Engineer: The target is a polymerase nucleotidyl transferase domain-containing protein from Methylobacteriaceae: MRTISASETLVDRKILDAAGIFLKRLDGRYPVRAGILFGSRARASHNTDSDADLAVVLSGALGDRRSASRDMAGLAFDVLMETGVLVDPLPLWEDELERRVAFSNPALIDAIWRDGVRL
The starting minibinder is: MPPEASDRLEVLLFMLIRFIEYFKKYNDSDDDDDDDDSRRRFRRKFRKLLRKLQERIQIYIFLFQ

Structure prediction before any mutation:
Amino acid sequence: MRTISASETLVDRKILDAAGIFLKRLDGRYPVRAGILFGSRARASHNTDSDADLAVVLSGALGDRRSASRDMAGLAFDVLMETGVLVDPLPLWEDELERRVAFSNPALIDAIWRDGVRL
Amino acid sequence: MPPEASDRLEVLLFMLIRFIEYFKKYNDSDDDDDDDDSRRRFRRKFRKLLRKLQERIQIYIFLFQ
């Protein structure tokens, strides 16, 4: 069974706090199962830009990614203005995460399993 | 271009549009006493968005040249 790393002290607290705010506000509007930070810059602890590539894992039937992305972009803008952290959301349904070939870019799924940090 | 890449780019473009709308409201306020710290914080957030957008466009140009 694959495991995704739990949140670690290596992730900047500012990024963790912003992602948490985003996920909390999103939860009730979408069936959020988890947030997974991906991309190497989200884990950097030095003077990099404060941005977070965030896979937003949703339960239920595969939905309309474009509509979900648009809704999440609005929330991400609000979080950026409030916290200074750019949350860049990717809606991802559990089936796509579990069955990589269900997703249009399987290499991205592989990277999330390899390097992702579950929040 | 893979469909998820298009959606990810659209997220950044949507946020950019929201930034422009926010900037218009900010400039339409009834006085000009905005402090320098507010302007600096606004510019930093805008630059972050632009850098992220540029980075993603560069990746797509590289992959689909």
Where does it sit?

Analyst: Its two helices cover a helical stretch of the target, including Arg66, Ala73, Phe77 and Met81, and strands bearing Asp53, Leu86 and Asp88. Every structure and outcome here is computed, and none is measured.

Engineer: What does a mutant with D7E, M15Q, F19L and L49N do?

Analyst: It is predicted to bind more tightly and becomes the current lead. On the binder's first helix, position 7 shifts from target Arg66 to Arg65, Gln15 keeps Ala76 and Phe77 but leaves Ala73 and Leu86, and Leu19 still meets Phe77 and Met81. On the second, position 49 moves from target Leu86 to Leu80. No single replacement can be credited.

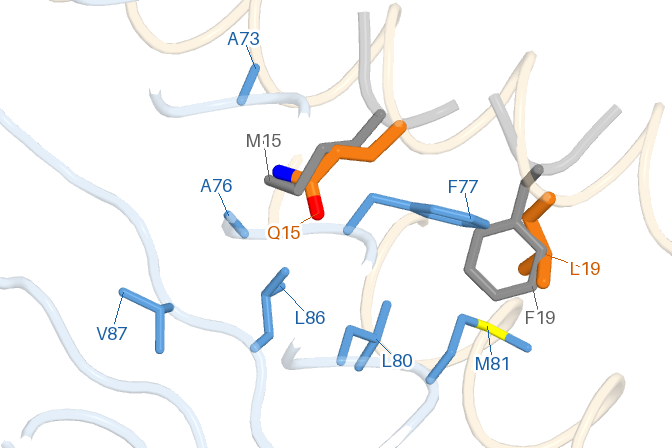
M15Q and F19L near target Ala76, Phe77 and Met81, with old side chains gray, new ones orange and target residues blue. Each close-up shows one of several predicted models, with close polar atoms joined by dashes; the text goes by what most predictions agree on, which may be fewer bonds.

Engineer: And I20D, on the first helix?

Analyst: That mutant is inferior by the score and is dropped. Neither side chain steadily touches the target, yet binder Leu12, Phe14 and Gln15 lose packing. Aspartate favors helices poorly, so the effect may come through the binder's fold.

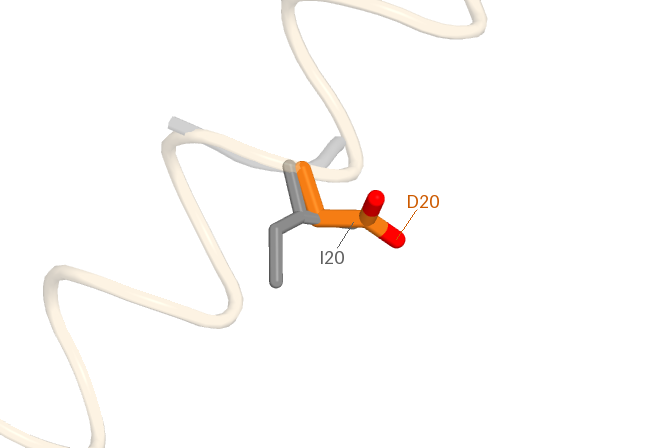
I20D, with no target residue near enough to draw.

Engineer: What about R8K?

Analyst: It is predicted to diminish binding, so Arg8 stays. Arginine forms salt bridges with target Asp53 and Asp88 and rests against Phe38, while lysine keeps only Asp88. The broad guanidinium group probably spans the acidic pair better than an amine can.

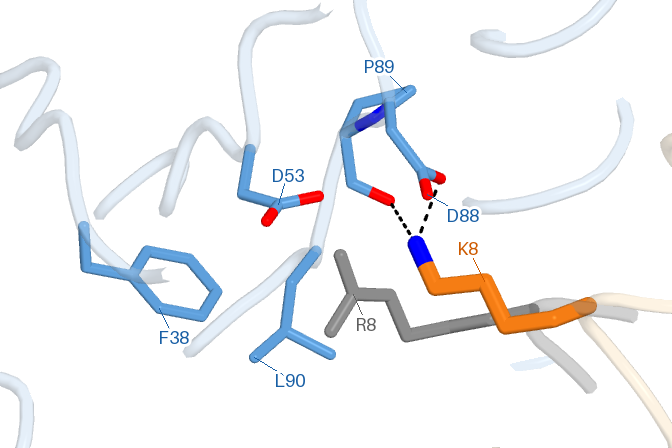
R8K beside target Phe38, Asp53 and Asp88.

Engineer: How does R18Y fare?

Analyst: This mutant is superior by the score and becomes the current lead. Arginine packs only against target Phe77, whereas tyrosine also covers Ala73 and Gly74. A flat ring plausibly suits the surface these small residues leave open.

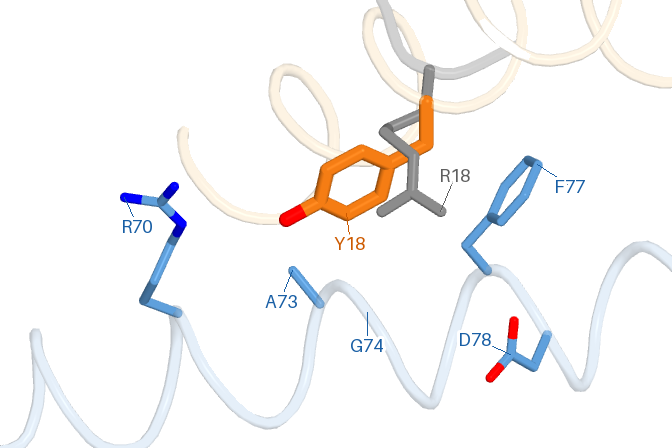
R18Y with target Ala73, Gly74 and Phe77.

Engineer: What happens with Y60D, on the second helix?

Analyst: The score is essentially level, and Tyr60 is kept. A hydrogen bond to target Asp88 gives way to a like charge beside it. New contacts from binder Leu12, Gln15 and Lys52 may compensate.

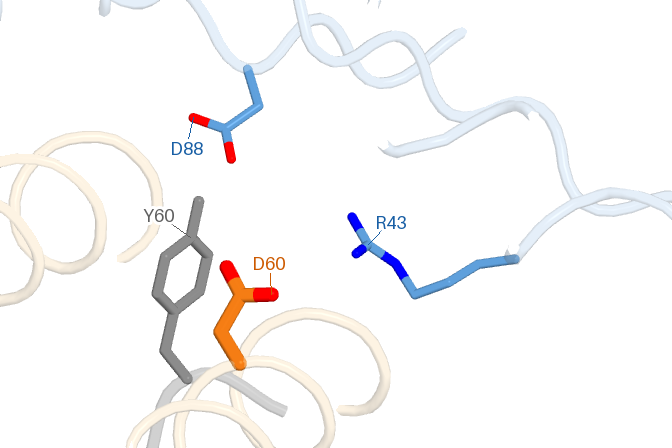
Y60D near target Arg43 and Asp88.

Engineer: Take E4N, F14W, Q15L and K45A together.

Analyst: The mutant is predicted to bind much more weakly and is set aside. Asn4 loses glutamate's reach to target Leu90 and Leu108, Trp14 loses Ala73, and Ala45 gives up lysine's packing and backbone hydrogen bond with Met81. Leu15 keeps glutamine's partners. The cost may be spread over several positions.

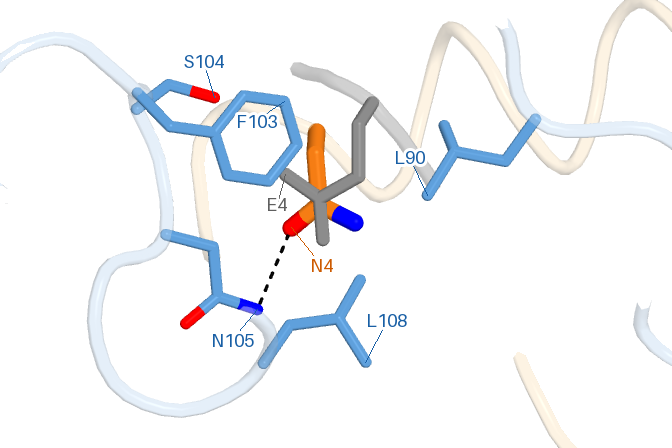
E4N among target Leu90, Phe103, Asn105 and Leu108.

Engineer: And L53W alone?

Analyst: It is far inferior by the score, so binder Leu53 remains. Leucine fits against target Leu80 and Leu86, while the tryptophan mutant has no reliably modelled placement. The ring is probably too bulky there.

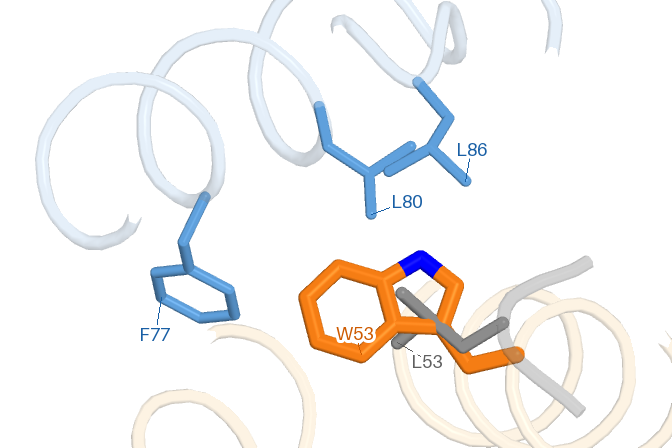
L53W near target Phe77, Leu80 and Leu86.

Engineer: What does F14L do?

Analyst: It is predicted to boost binding and joins the current lead. Leucine touches target Arg70 and Ala73 just as phenylalanine does, and binder Glu10 gains packing on Arg70. The smaller side chain may let its neighbor settle, though the contacts say little.

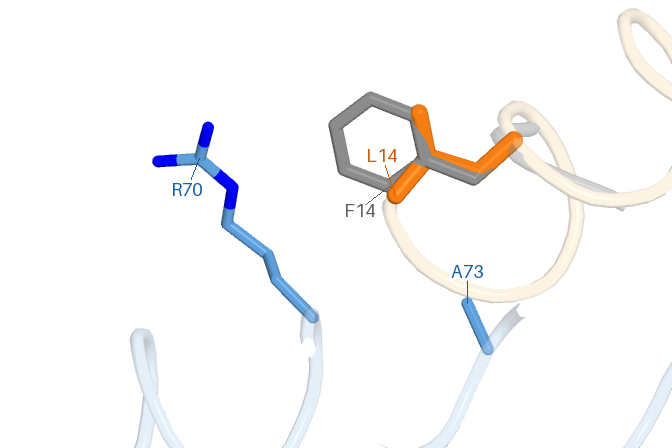
F14L against target Arg70 and Ala73.

Engineer: How about E4K, E7H, N49D and R56W?

Analyst: Together they are predicted to diminish binding sharply, and none is kept. In the current lead, Glu4 hydrogen-bonds to target Asn105, Glu7 pairs with Arg65, Asn49 touches Leu80, and Arg56 bridges Asp53 and Asp88. The mutant's position is too uncertain to assign contacts, but losing charge pairs is a plausible cause.

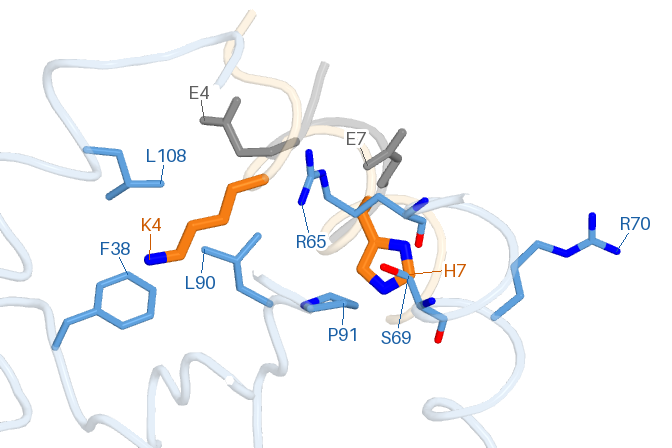
E4K and E7H laid onto the earlier design's pose, near target Arg65, Leu90 and Leu108.

Engineer: What comes of E10Y, V11I, L19I and Y22F?

Analyst: Weaker binding is predicted, leaving the current lead unchanged. Tyr10 hydrogen-bonds to target Arg70 but forfeits glutamate's salt bridges to Arg66 and Arg70. Ile11 and Ile19 keep their predecessors' partners, and Phe22 adds Phe77 to Met81. The lost charge is a suspect, though it is not isolated.

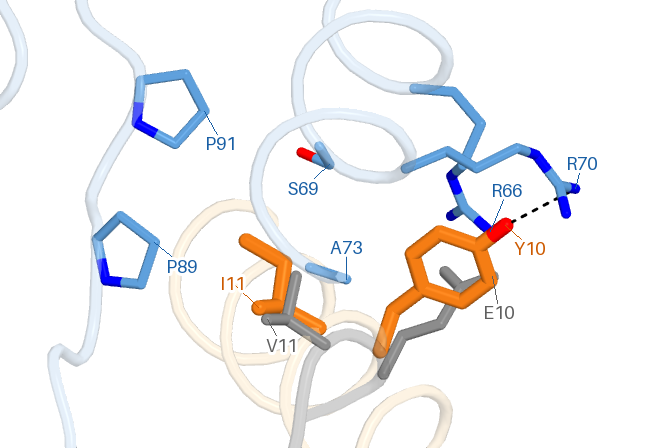
V11I and E10Y near target Arg66, Ser69, Arg70 and Ala73.

Engineer: And E10M, L12N and L14Q?

Analyst: By the score this mutant is far inferior, and it is discarded. Met10 lies against target Arg66 and Arg70 without pairing with their charges. Asn12 loses Leu86 and only grazes Asp88, while Gln14 keeps Ala73 but loses Arg70. Both charge pairing and hydrophobic packing seem to suffer.

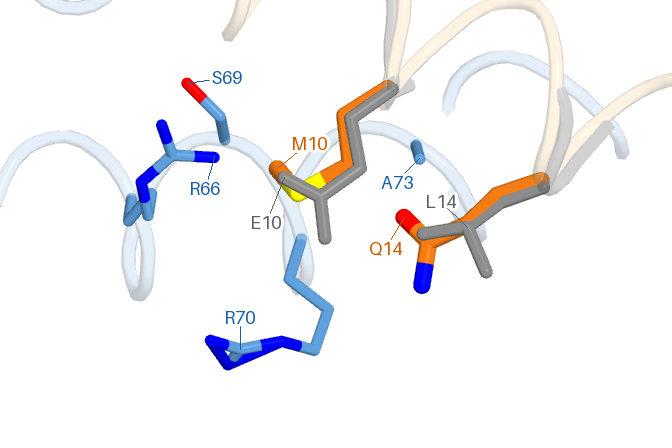
E10M and L14Q with target Arg66, Arg70 and Ala73.

Engineer: What about E7D, R8E, L53K and R56L?

Analyst: Much weaker binding is predicted, so the current lead stands. The binder docks differently: Asp7 keeps target Arg65 and reaches Ser104, Glu8 moves to Asn105 and Leu108, Lys53 trades Leu80 and Leu86 for Asp88, and Leu56 has no stable partner. Removing both arginines that pair with Asp53 and Asp88 may release the original pose.

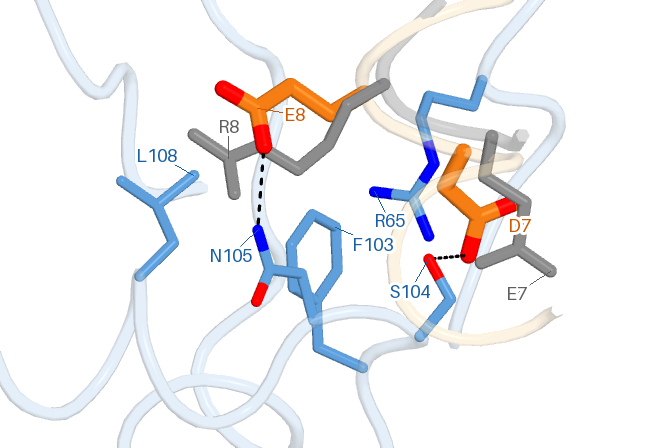
E7D and R8E near target Arg65, Ser104 and Asn105, with the old binder laid onto the new pose.

Engineer: How do P3Q, V11G and D30T fare?

Analyst: This mutant is predicted to bind more tightly and takes over as the current lead. Gln3 only brushes target Ser104, where proline packs, and Gly11 gives up valine's packing on Ser69, Ala73 and Pro89. Loop position 30 makes no steady contact either way. Binder Arg8 gains a hydrogen bond to the Asp88 backbone, perhaps through a closer approach, but other packing is lost and the contacts leave the gain largely unexplained.

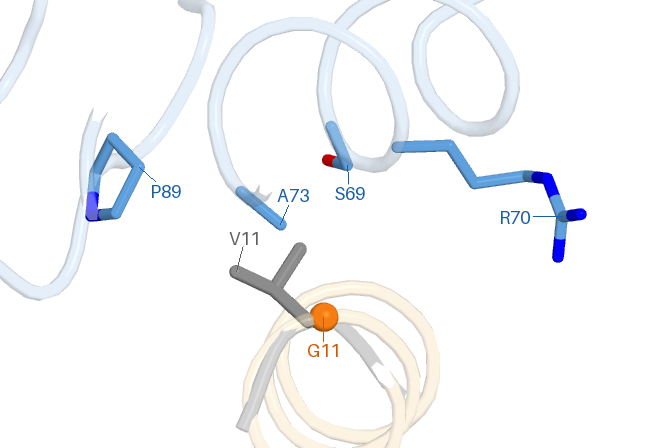
V11G facing target Ser69, Ala73 and Pro89.

Engineer: And E7Q, K45R, K52F and L53V?

Analyst: The combination is inferior by the score and is not kept. Gln7 loses the salt bridge to target Arg65, Arg45 loses Met81, and Val53 retains Leu86 but not Leu80. Phe52 packs against Ser50 and Leu86 more than lysine does, apparently without offsetting those losses.

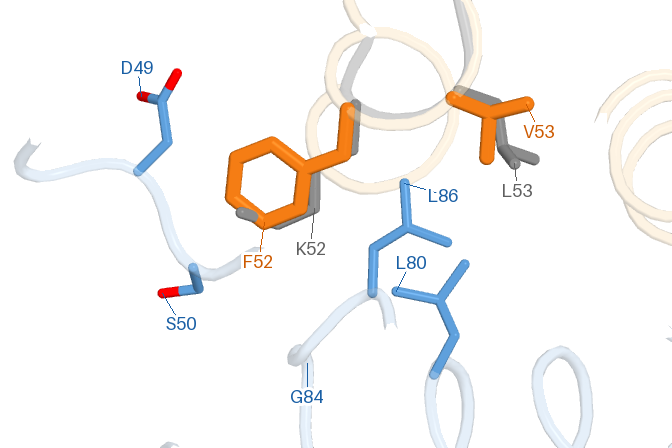
K52F and L53V near target Ser50, Leu80 and Leu86.

Engineer: What does R8V do?

Analyst: It is predicted to diminish binding, and Arg8 stays. Valine only skims the site, losing the salt bridges to target Asp53 and Asp88 and the backbone hydrogen bond. Taken with lysine's result, this suggests arginine's shape matters as well as its charge.

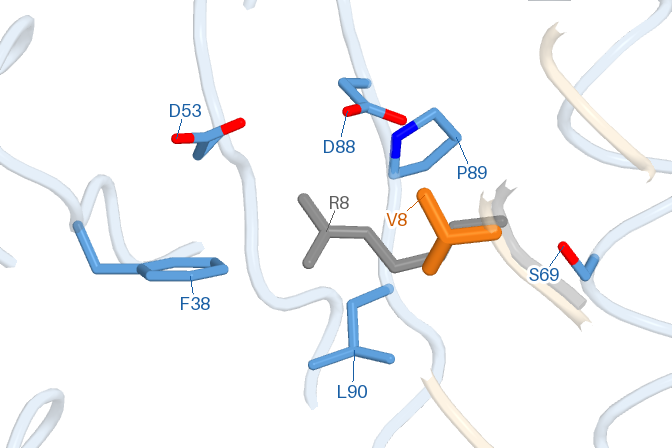
R8V near target Asp53, Asp88 and Leu90.

Engineer: And Q15M, restoring the starting residue?

Analyst: Predicted binding is about unchanged, so Gln15 remains. Methionine adds target Leu86 to glutamine's Ala73, Ala76 and Phe77, with no clear benefit. Either long, flexible side chain seems to fit.

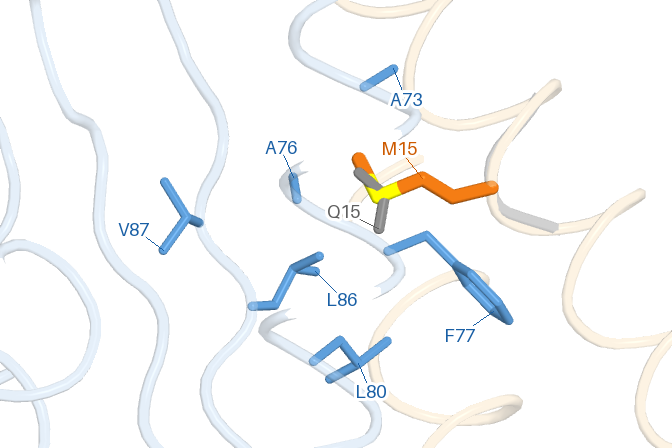
Q15M with target Ala73, Ala76, Phe77 and Leu86.

Engineer: Which design comes out best overall?

Analyst: The one carrying P3Q, D7E, V11G, F14L, M15Q, R18Y, F19L, D30T and L49N. It is far superior to the start by the score, with a confidently modelled interface.
Its sequence is: MPQEASERLEGLLLQLIYLIEYFKKYNDSTDDDDDDDSRRRFRRKFRKNLRKLQERIQIYIFLFQ

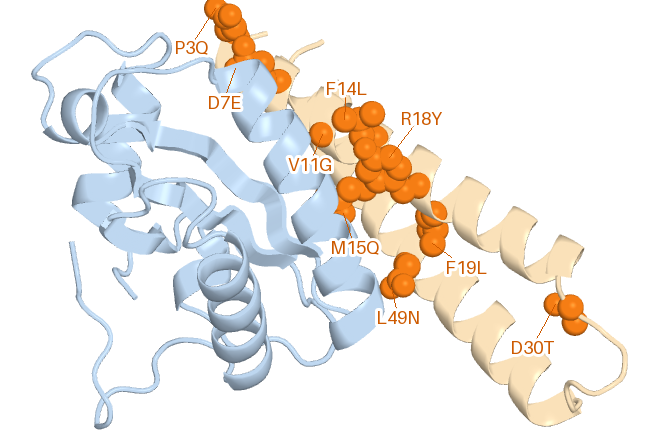
The final complex, with the target pale blue, the binder pale orange and side chains that differ from the start as orange spheres.

Engineer: So what does this target want from a binder?

Analyst: The predictions favor matched charges around a closely fitted hydrophobic patch. Binder Arg8 and Arg56 pair with target Asp53 and Asp88, while binder Glu7 and Glu10 meet Arg65, Arg66 and Arg70. Binder Glu4 reaches the Asn105 loop, and Lys45 holds the Met81 backbone. Binder Leu12, Leu19 and Leu53 cover target Phe77, Leu80, Met81 and Leu86.

Single replacements give the firmest evidence, favoring arginine at binder position 8, leucine at 14 and tyrosine at 18, with glutamine or methionine at 15. They argue against tryptophan at 53, aspartate at 20, and lysine or valine at 8. More tentatively, since the evidence comes from combined replacements, the predictions favor keeping the charges at 4, 7, 10 and 56 and avoiding polar side chains at 12 and 53.